Interviewer: The target is an acyl-CoA thioesterase from Oceanobacillus: MTHEIEVYVRFSETDALGHVNNVSYLIYFEEARTKFFDEVCGNKELAESFILASVTCDYLSQAFAAQILKIETRVSRVGKKSFTVEHLLKDKETNGIIAKGTAVLVAFDYKIQKTISIPSGVRSRLENRLVSN

The starting minibinder is: GLDNLLEQIDKSLEILDDYESDNPFTKAFVEAAKKALRQLKKLVKKGKVKNEEFEAEYPVPELGEGYYIVVKLKVTKEGDGYRLSFKLILRRRN

Structure prediction before any mutation:
Amino acid sequence: MTHEIEVYVRFSETDALGHVNNVSYLIYFEEARTKFFDEVCGNKELAESFILASVTCDYLSQAFAAQILKIETRVSRVGKKSFTVEHLLKDKETNGIIAKGTAVLVAFDYKIQKTISIPSGVRSRLENRLVSN
Amino acid sequence: GLDNLLEQIDKSLEILDDYESDNPFTKAFVEAAKKALRQLKKLVKKGKVKNEEFEAEYPVPELGEGYYIVVKLKVTKEGDGYRLSFKLILRRRN
Repeated sequence: MTHEIEVYVRFSETDALGHVNNVSYLIYFEEARTKFFDEVCGNKELAESFILASVTCDYLSQAFAAQILKIETRVSRVGKKSFTVEHLLKDKETNGIIAKGTAVLVAFDYKIQKTISIPSGVRSRLENRLVSN
Repeated sequence: GLDNLLEQIDKSLEILDDYESDNPFTKAFVEAAKKALRQLKKLVKKGKVKNEEFEAEYPVPELGEGYYIVVKLKVTKEGDGYRLSFKLILRRRN
């Protein structure tokens, strides 16, 4: 199951030739991840029990000012204490891939300052969204 | 050339400076990225870019003892310019 959002490129994120700065892709991926996680958890307090452990962004192609972009987000792995999401940044009109991102999120208990197992309710929702191989 | 890379680094720093988050882990990733970009900028100005990759570790004690972020920046030549790819990983020393 793939979650999708639209992103509009801001001119402040582009260089003089209209090219989007690569750092903006990380920001777009965080926006997509936040919206995805709100959907998965359905509860703000439960969503806040996860921390970001890693994030990657691989640049593949140019994005330009005034493009309408979309970000597809999918769950690629569910472990005991962590899960991985993958993001594809695409041109909405052409479906061309512009960048790929990944993020690893870890269940975390702030009171004891330790990682914990993914709560069962969240685990079930992540597993329902896991991309099969 | 390298002037294009310096412009991209400066723009990246501007974007990260304007980015706001209430999440302390996201804030730590942003700050580590900025520190790494500043170090890369110094190397580029000195002509000491040896590889297409730059890697550094940055302590983040505000998240707890032993936490640090590994930042990997990859510089890819594309035509007359350069592009940056990045990987940021939160780690904890035992």

Designer: All structures and binding effects here are model predictions, so experiments might show something different.

Interviewer: Binder D18 has no steady target contact, while F25 rests against target I51 and Y110. Is binding gained or reduced with D18→E/F25→Q?

Designer: Neither; it's predicted to be about unchanged. E18 stays unengaged. Q25 still touches target I51 and hydrogen-bonds to Y110 and the backbone of F50 and L52, perhaps an even trade for the ring. The starting design remains the parent sequence.

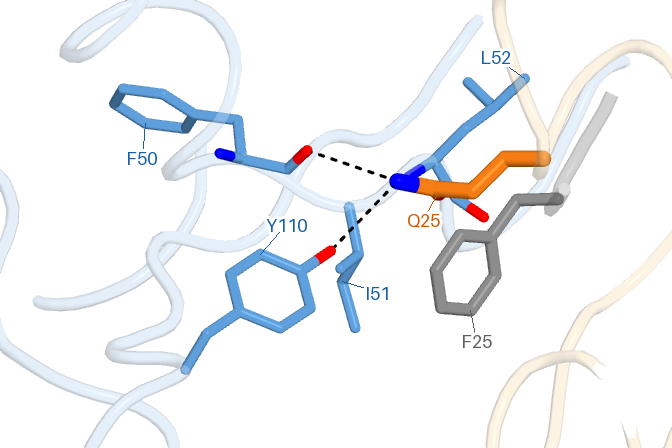
F25→Q beside target F50, I51, L52 and Y110, with the old side chain gray, the new one orange and target residues blue. These views use one predicted model apiece and draw its polar contacts as dashes; the text follows the consensus of the predictions, so the two can differ.

Interviewer: Binder S21 grazes target E30, and F29 lies against target L52, S54 and V55. Is binding worse or better with S21→N/F29→Y?

Designer: Neither; predicted binding is similar, so the parent sequence stays. N21 also just grazes target E30. Y29 gains a hydrogen bond to the target L52 backbone, possibly offset by its narrower packing and the loss of binder Y19's bond to target E30.

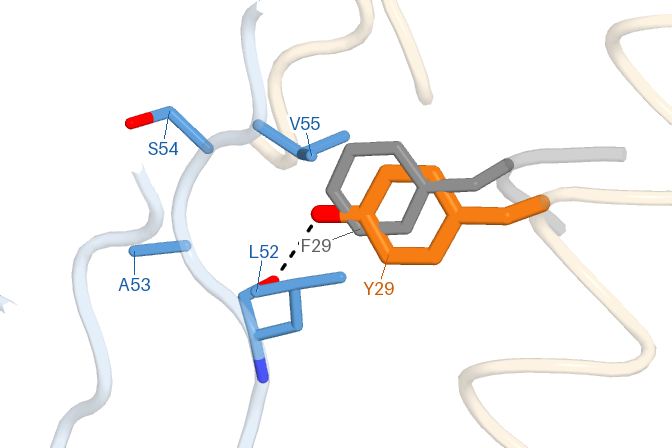
F29→Y beside target L52, A53, S54 and V55.

Interviewer: Neither N23 nor I69 of the binder steadily touches the target. Is N23→K/I69→T deleterious to binding?

Designer: No; it is predicted to be advantageous, and both mutations enter the parent sequence. K23 reaches from its loop to hydrogen-bond with target T34, while T69 makes no steady contact. Lysine's reach may explain the gain, though neither mutation is tested alone.

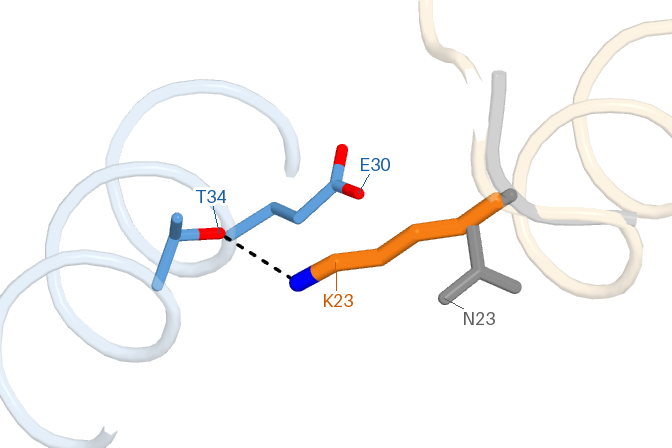
N23→K beside target E30 and T34.

Interviewer: Binder T26 hydrogen-bonds to target E30, and F86, in the third strand, sits against target V23 and L26. Is binding gained or reduced with T26→H/F86→L?

Designer: Reduced, in the prediction, so both are dropped. H26 loses the hydrogen bond, and L86 only skims the target. Histidine may fit poorly where threonine's hydroxyl meets the acid, and leucine probably fills less of the hydrophobic patch.

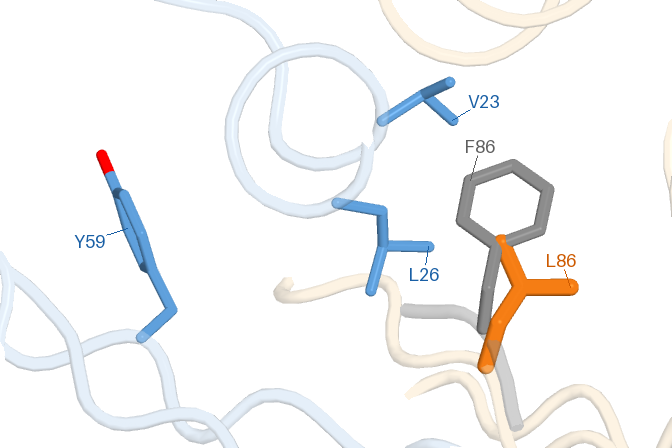
F86→L beside target V23, L26 and Y59.

Interviewer: Binder S12, in the first helix, hydrogen-bonds to target N21 and touches V23. Binder Y19 touches target I27 and bonds to E30. Is binding worse or better with S12→H/Y19→I?

Designer: Far worse, as modelled. I19 keeps its contact with target I27 but has no hydroxyl for E30. H12 presses against target N21 and V23, and binder E7 and Q8 lose their hydrogen bonds to the target, suggesting that the ring displaces the helix.

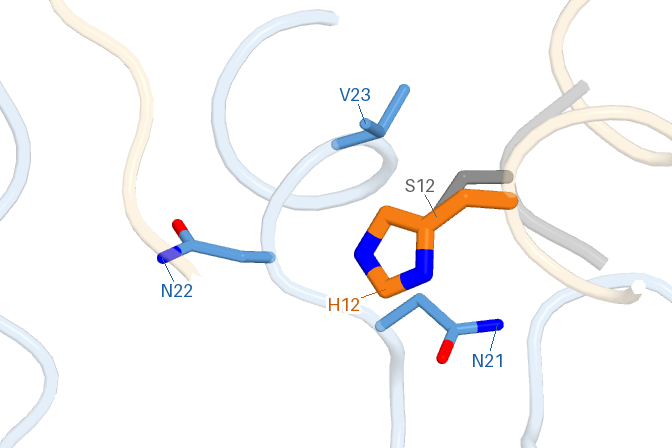
Binder S12→H beside target N21, N22 and V23.

Interviewer: Binder L84 makes a backbone hydrogen bond with target N22. Binder L90 touches target I51 and pairs backbones with A53. Is L84→Q/L90→F deleterious?

Designer: Yes, it is predicted to be deleterious. F90 keeps leucine's contacts, but Q84 loses the bond to target N22. A polar side chain may seat this part of the strand less well, although the bulkier F90 could contribute.

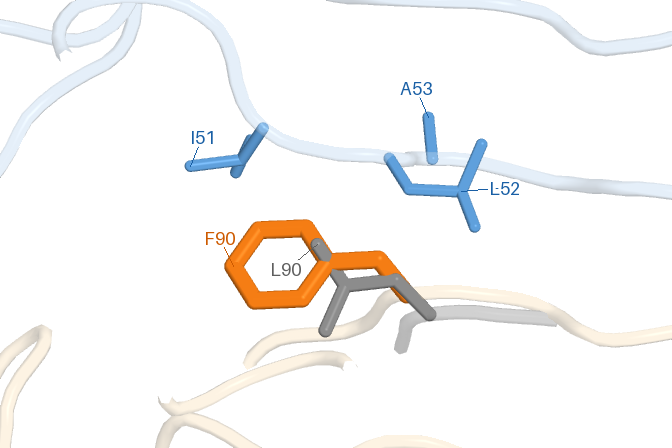
L90→F beside target I51, L52 and A53.

Interviewer: Binder R83 lightly brushes target N22 and Y59, while F86 covers target V23 and L26. Is binding gained or reduced with R83→L/F86→I?

Designer: Computed binding is reduced. L83 settles against target Y59, but I86 keeps only target L26, and binder S85 loses its contact with that tyrosine. Isoleucine, though hydrophobic, seems unable to span the patch as the ring does.

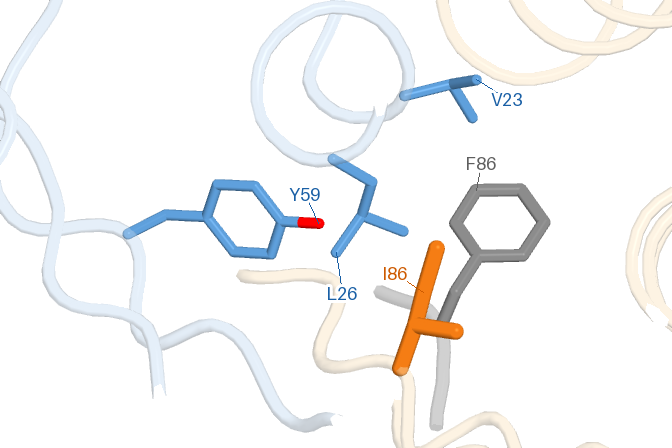
F86→I beside target V23, L26 and Y59.

Interviewer: Binder I15 contacts target E13 and N21, and T26 both touches and hydrogen-bonds to target E30. Is binding worse or better with I15→F/T26→N?

Designer: Much worse, by prediction. N26 keeps the bond without the packing. F15 lies against target V23 and I27 instead, while binder Q8 and K11 lose their hydrogen bonds to the target. The larger side chain may push the first helix out of position.

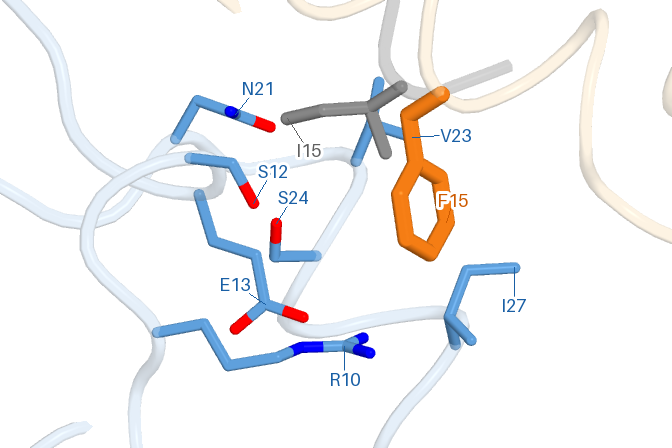
I15→F beside target E13, N21, V23 and I27.

Interviewer: The parent sequence still carries just N23→K/I69→T. Its F25 now rests on target L52, and its E62 grazes target Y110 and Q113. Is F25→Q/E62→A deleterious?

Designer: No; it is modelled as advantageous, and both are kept. Q25 touches target I51 and L52 and hydrogen-bonds to the L52 backbone, while A62 stays peripheral. An amide plausibly suits that strand edge. But F25→Q is neutral alongside D18→E in the starting design, so the gain may depend on A62 or the other differences.

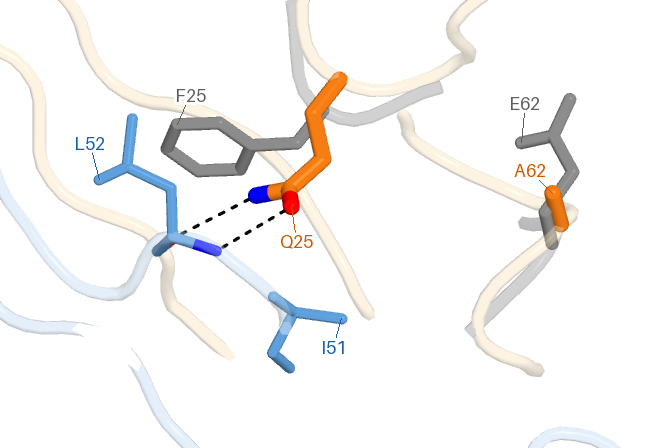
The F25→Q/E62→A design near target I51 and L52.

Interviewer: Binder S12 still bonds to target N21, and G64, in a loop, brushes target Q113. Is binding gained or reduced with S12→H/G64→D?

Designer: Predicted binding is greatly reduced. D64 gains packing and a backbone hydrogen bond with target Q113. However, H12 lacks serine's bond to target N21, and binder Q8 again loses its own. Two large losses with histidine point toward crowding, though neither isolates it.

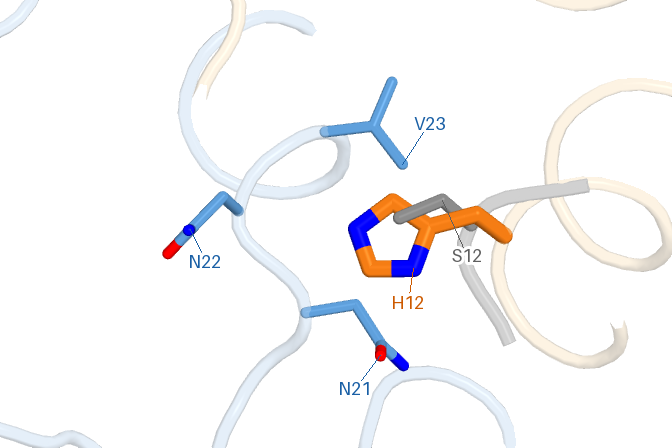
Binder S12→H near target N21, N22 and V23.

Interviewer: Binder L16 leans on target V23, and K87 on target T56. Is binding worse or better with L16→I/K87→Y?

Designer: It is expected to be far worse. Y87 still meets target T56, but I16 hardly reaches target V23. Branching closer to the backbone may spoil the helix's fit, although that small contact change doesn't fully explain so large a drop.

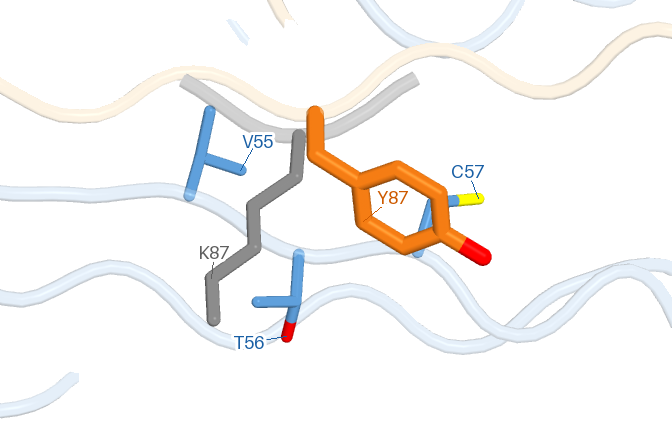
K87→Y beside target V55, T56 and C57.

Interviewer: Binder A62 skims target Y110 and Q113, and F86 sits on target V23 and L26. Is A62→S/F86→K deleterious?

Designer: Yes, severely so in the prediction. The binder can't be placed reliably, so there are no new contacts to describe. Putting a charge against a hydrophobic patch is a likely cause.

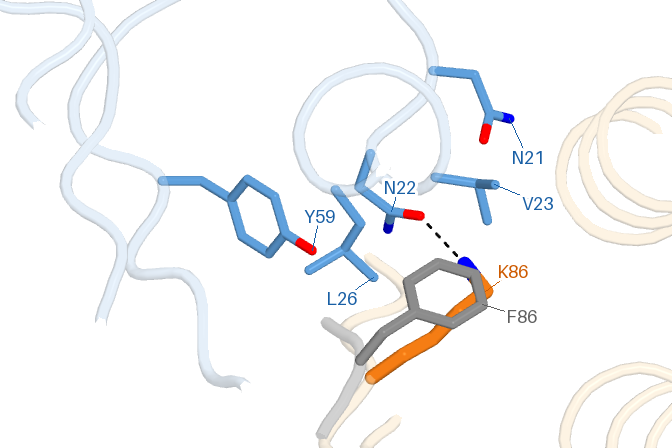
F86→K with target N21, N22, V23, L26 and Y59.

Interviewer: Binder S12 bonds to target N21 and touches V23, while I89 scarcely meets target A53 and S54. Is binding gained or reduced with S12→A/I89→R?

Designer: Gained, as computed, and both join the parent sequence. A12 keeps the contact with target V23 without the hydrogen bond, and R89 lies against target S54. Small size may matter more than the hydroxyl at binder position 12, and alanine favors helices, but either mutation could supply the gain.

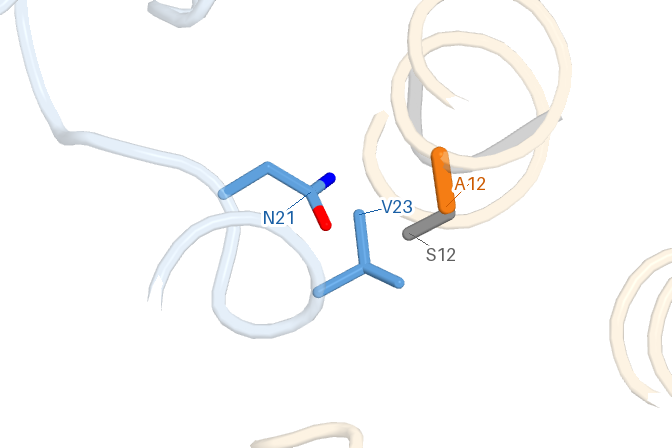
Binder S12→A beside target N21 and V23.

Interviewer: Binder I15 contacts target E13, N21 and V23, and S85 contacts target Y59. Is binding worse or better with I15→E/S85→Y?

Designer: Far worse, the prediction says. Y85 retains the contact with target Y59. E15 hydrogen-bonds to target S24 but brings its negative charge close to target E13. That repulsion, with the loss of a hydrophobic side chain, probably outweighs the new bond.

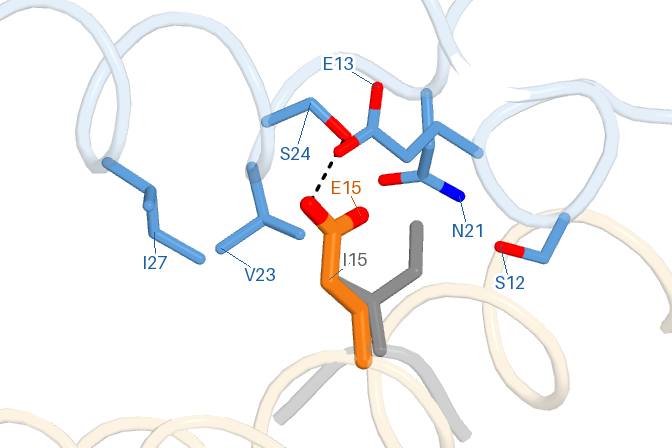
I15→E beside target E13, V23, S24 and I27.

Interviewer: Binder F86 now touches target N22, V23 and L26, with a backbone hydrogen bond to Y59. Binder R89 touches target S54. Is F86→L/R89→F deleterious?

Designer: Yes, modelled binding is weaker. F89 still meets target S54, but L86 holds only target V23. Once more, a smaller side chain appears to leave the phenylalanine's site underfilled.

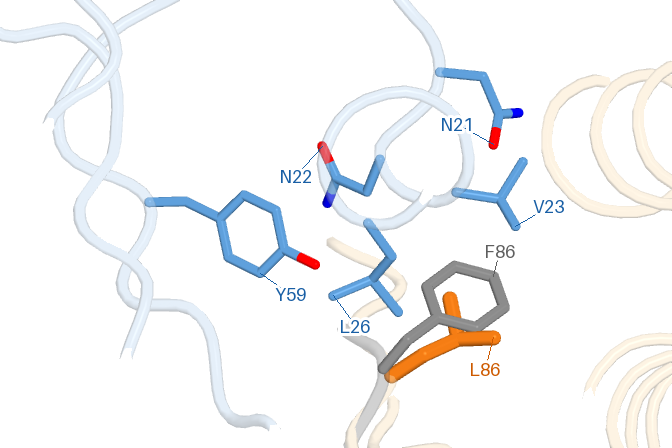
F86→L beside target N22, V23, L26 and Y59.

Interviewer: Binder K11 hydrogen-bonds to the backbone of target S12 and touches N21, while binder A12 touches target V23. Is binding gained or reduced with K11→E/A12→K?

Designer: Reduced, by prediction. E11 loses the bond and only grazes target D15 and N21. K12 bonds to target N21 and N22, yet binder Q8 and F86 lose their backbone hydrogen bonds with the target. Glutamate cannot replace lysine as a donor, and bulk at position 12 may again disturb the fit.

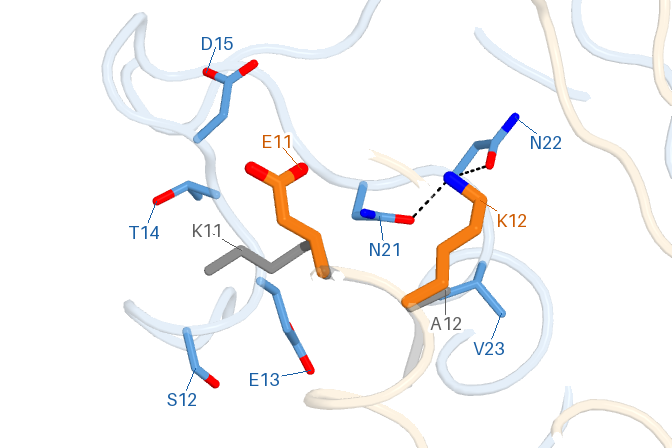
K11→E/A12→K beside target S12, D15, N21, N22 and V23.

Interviewer: Which design is best overall?

Designer: The one carrying S12→A/N23→K/F25→Q/E62→A/I69→T/I89→R, with a confidently modelled interface and far better predicted binding than the start: GLDNLLEQIDKALEILDDYESDKPQTKAFVEAAKKALRQLKKLVKKGKVKNEEFEAEYPVPALGEGYYTVVKLKVTKEGDGYRLSFKLRLRRRN

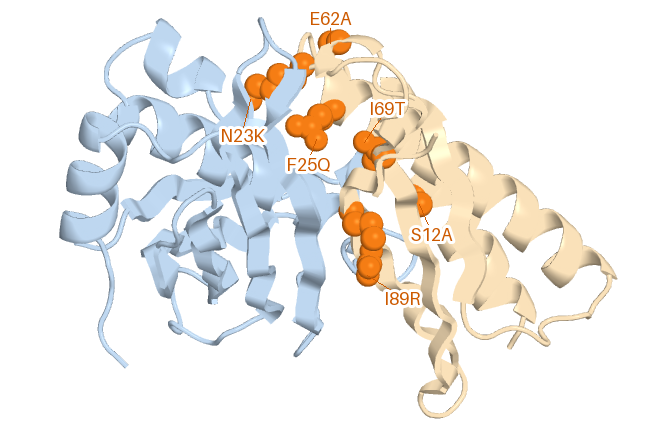
The final complex, with the target pale blue, the binder pale orange and side chains that differ from the start as orange spheres.

Interviewer: What does this target want from a binder?

Designer: The predictions favor a binder strand whose L88 and L90 pair backbones with target V55 and A53, with leucine at 84 and phenylalanine at 86 covering target V23 and L26. In the first helix, they favor a small residue at 12, I15 and L16 against target V23, and K11 donating a hydrogen bond to the target backbone.

Around that core, the favored design offers hydroxyls from Y19 and T26 to target E30, K23 to target T34, and the Q25 amide to the target L52 backbone, with R89 against target S54.

The predictions disfavor bulk at binder position 12, a ring or an acid at 15, and leucine, isoleucine or lysine at 86. Since the mutations come in pairs, these preferences are inferences, best supported at positions 12 and 86.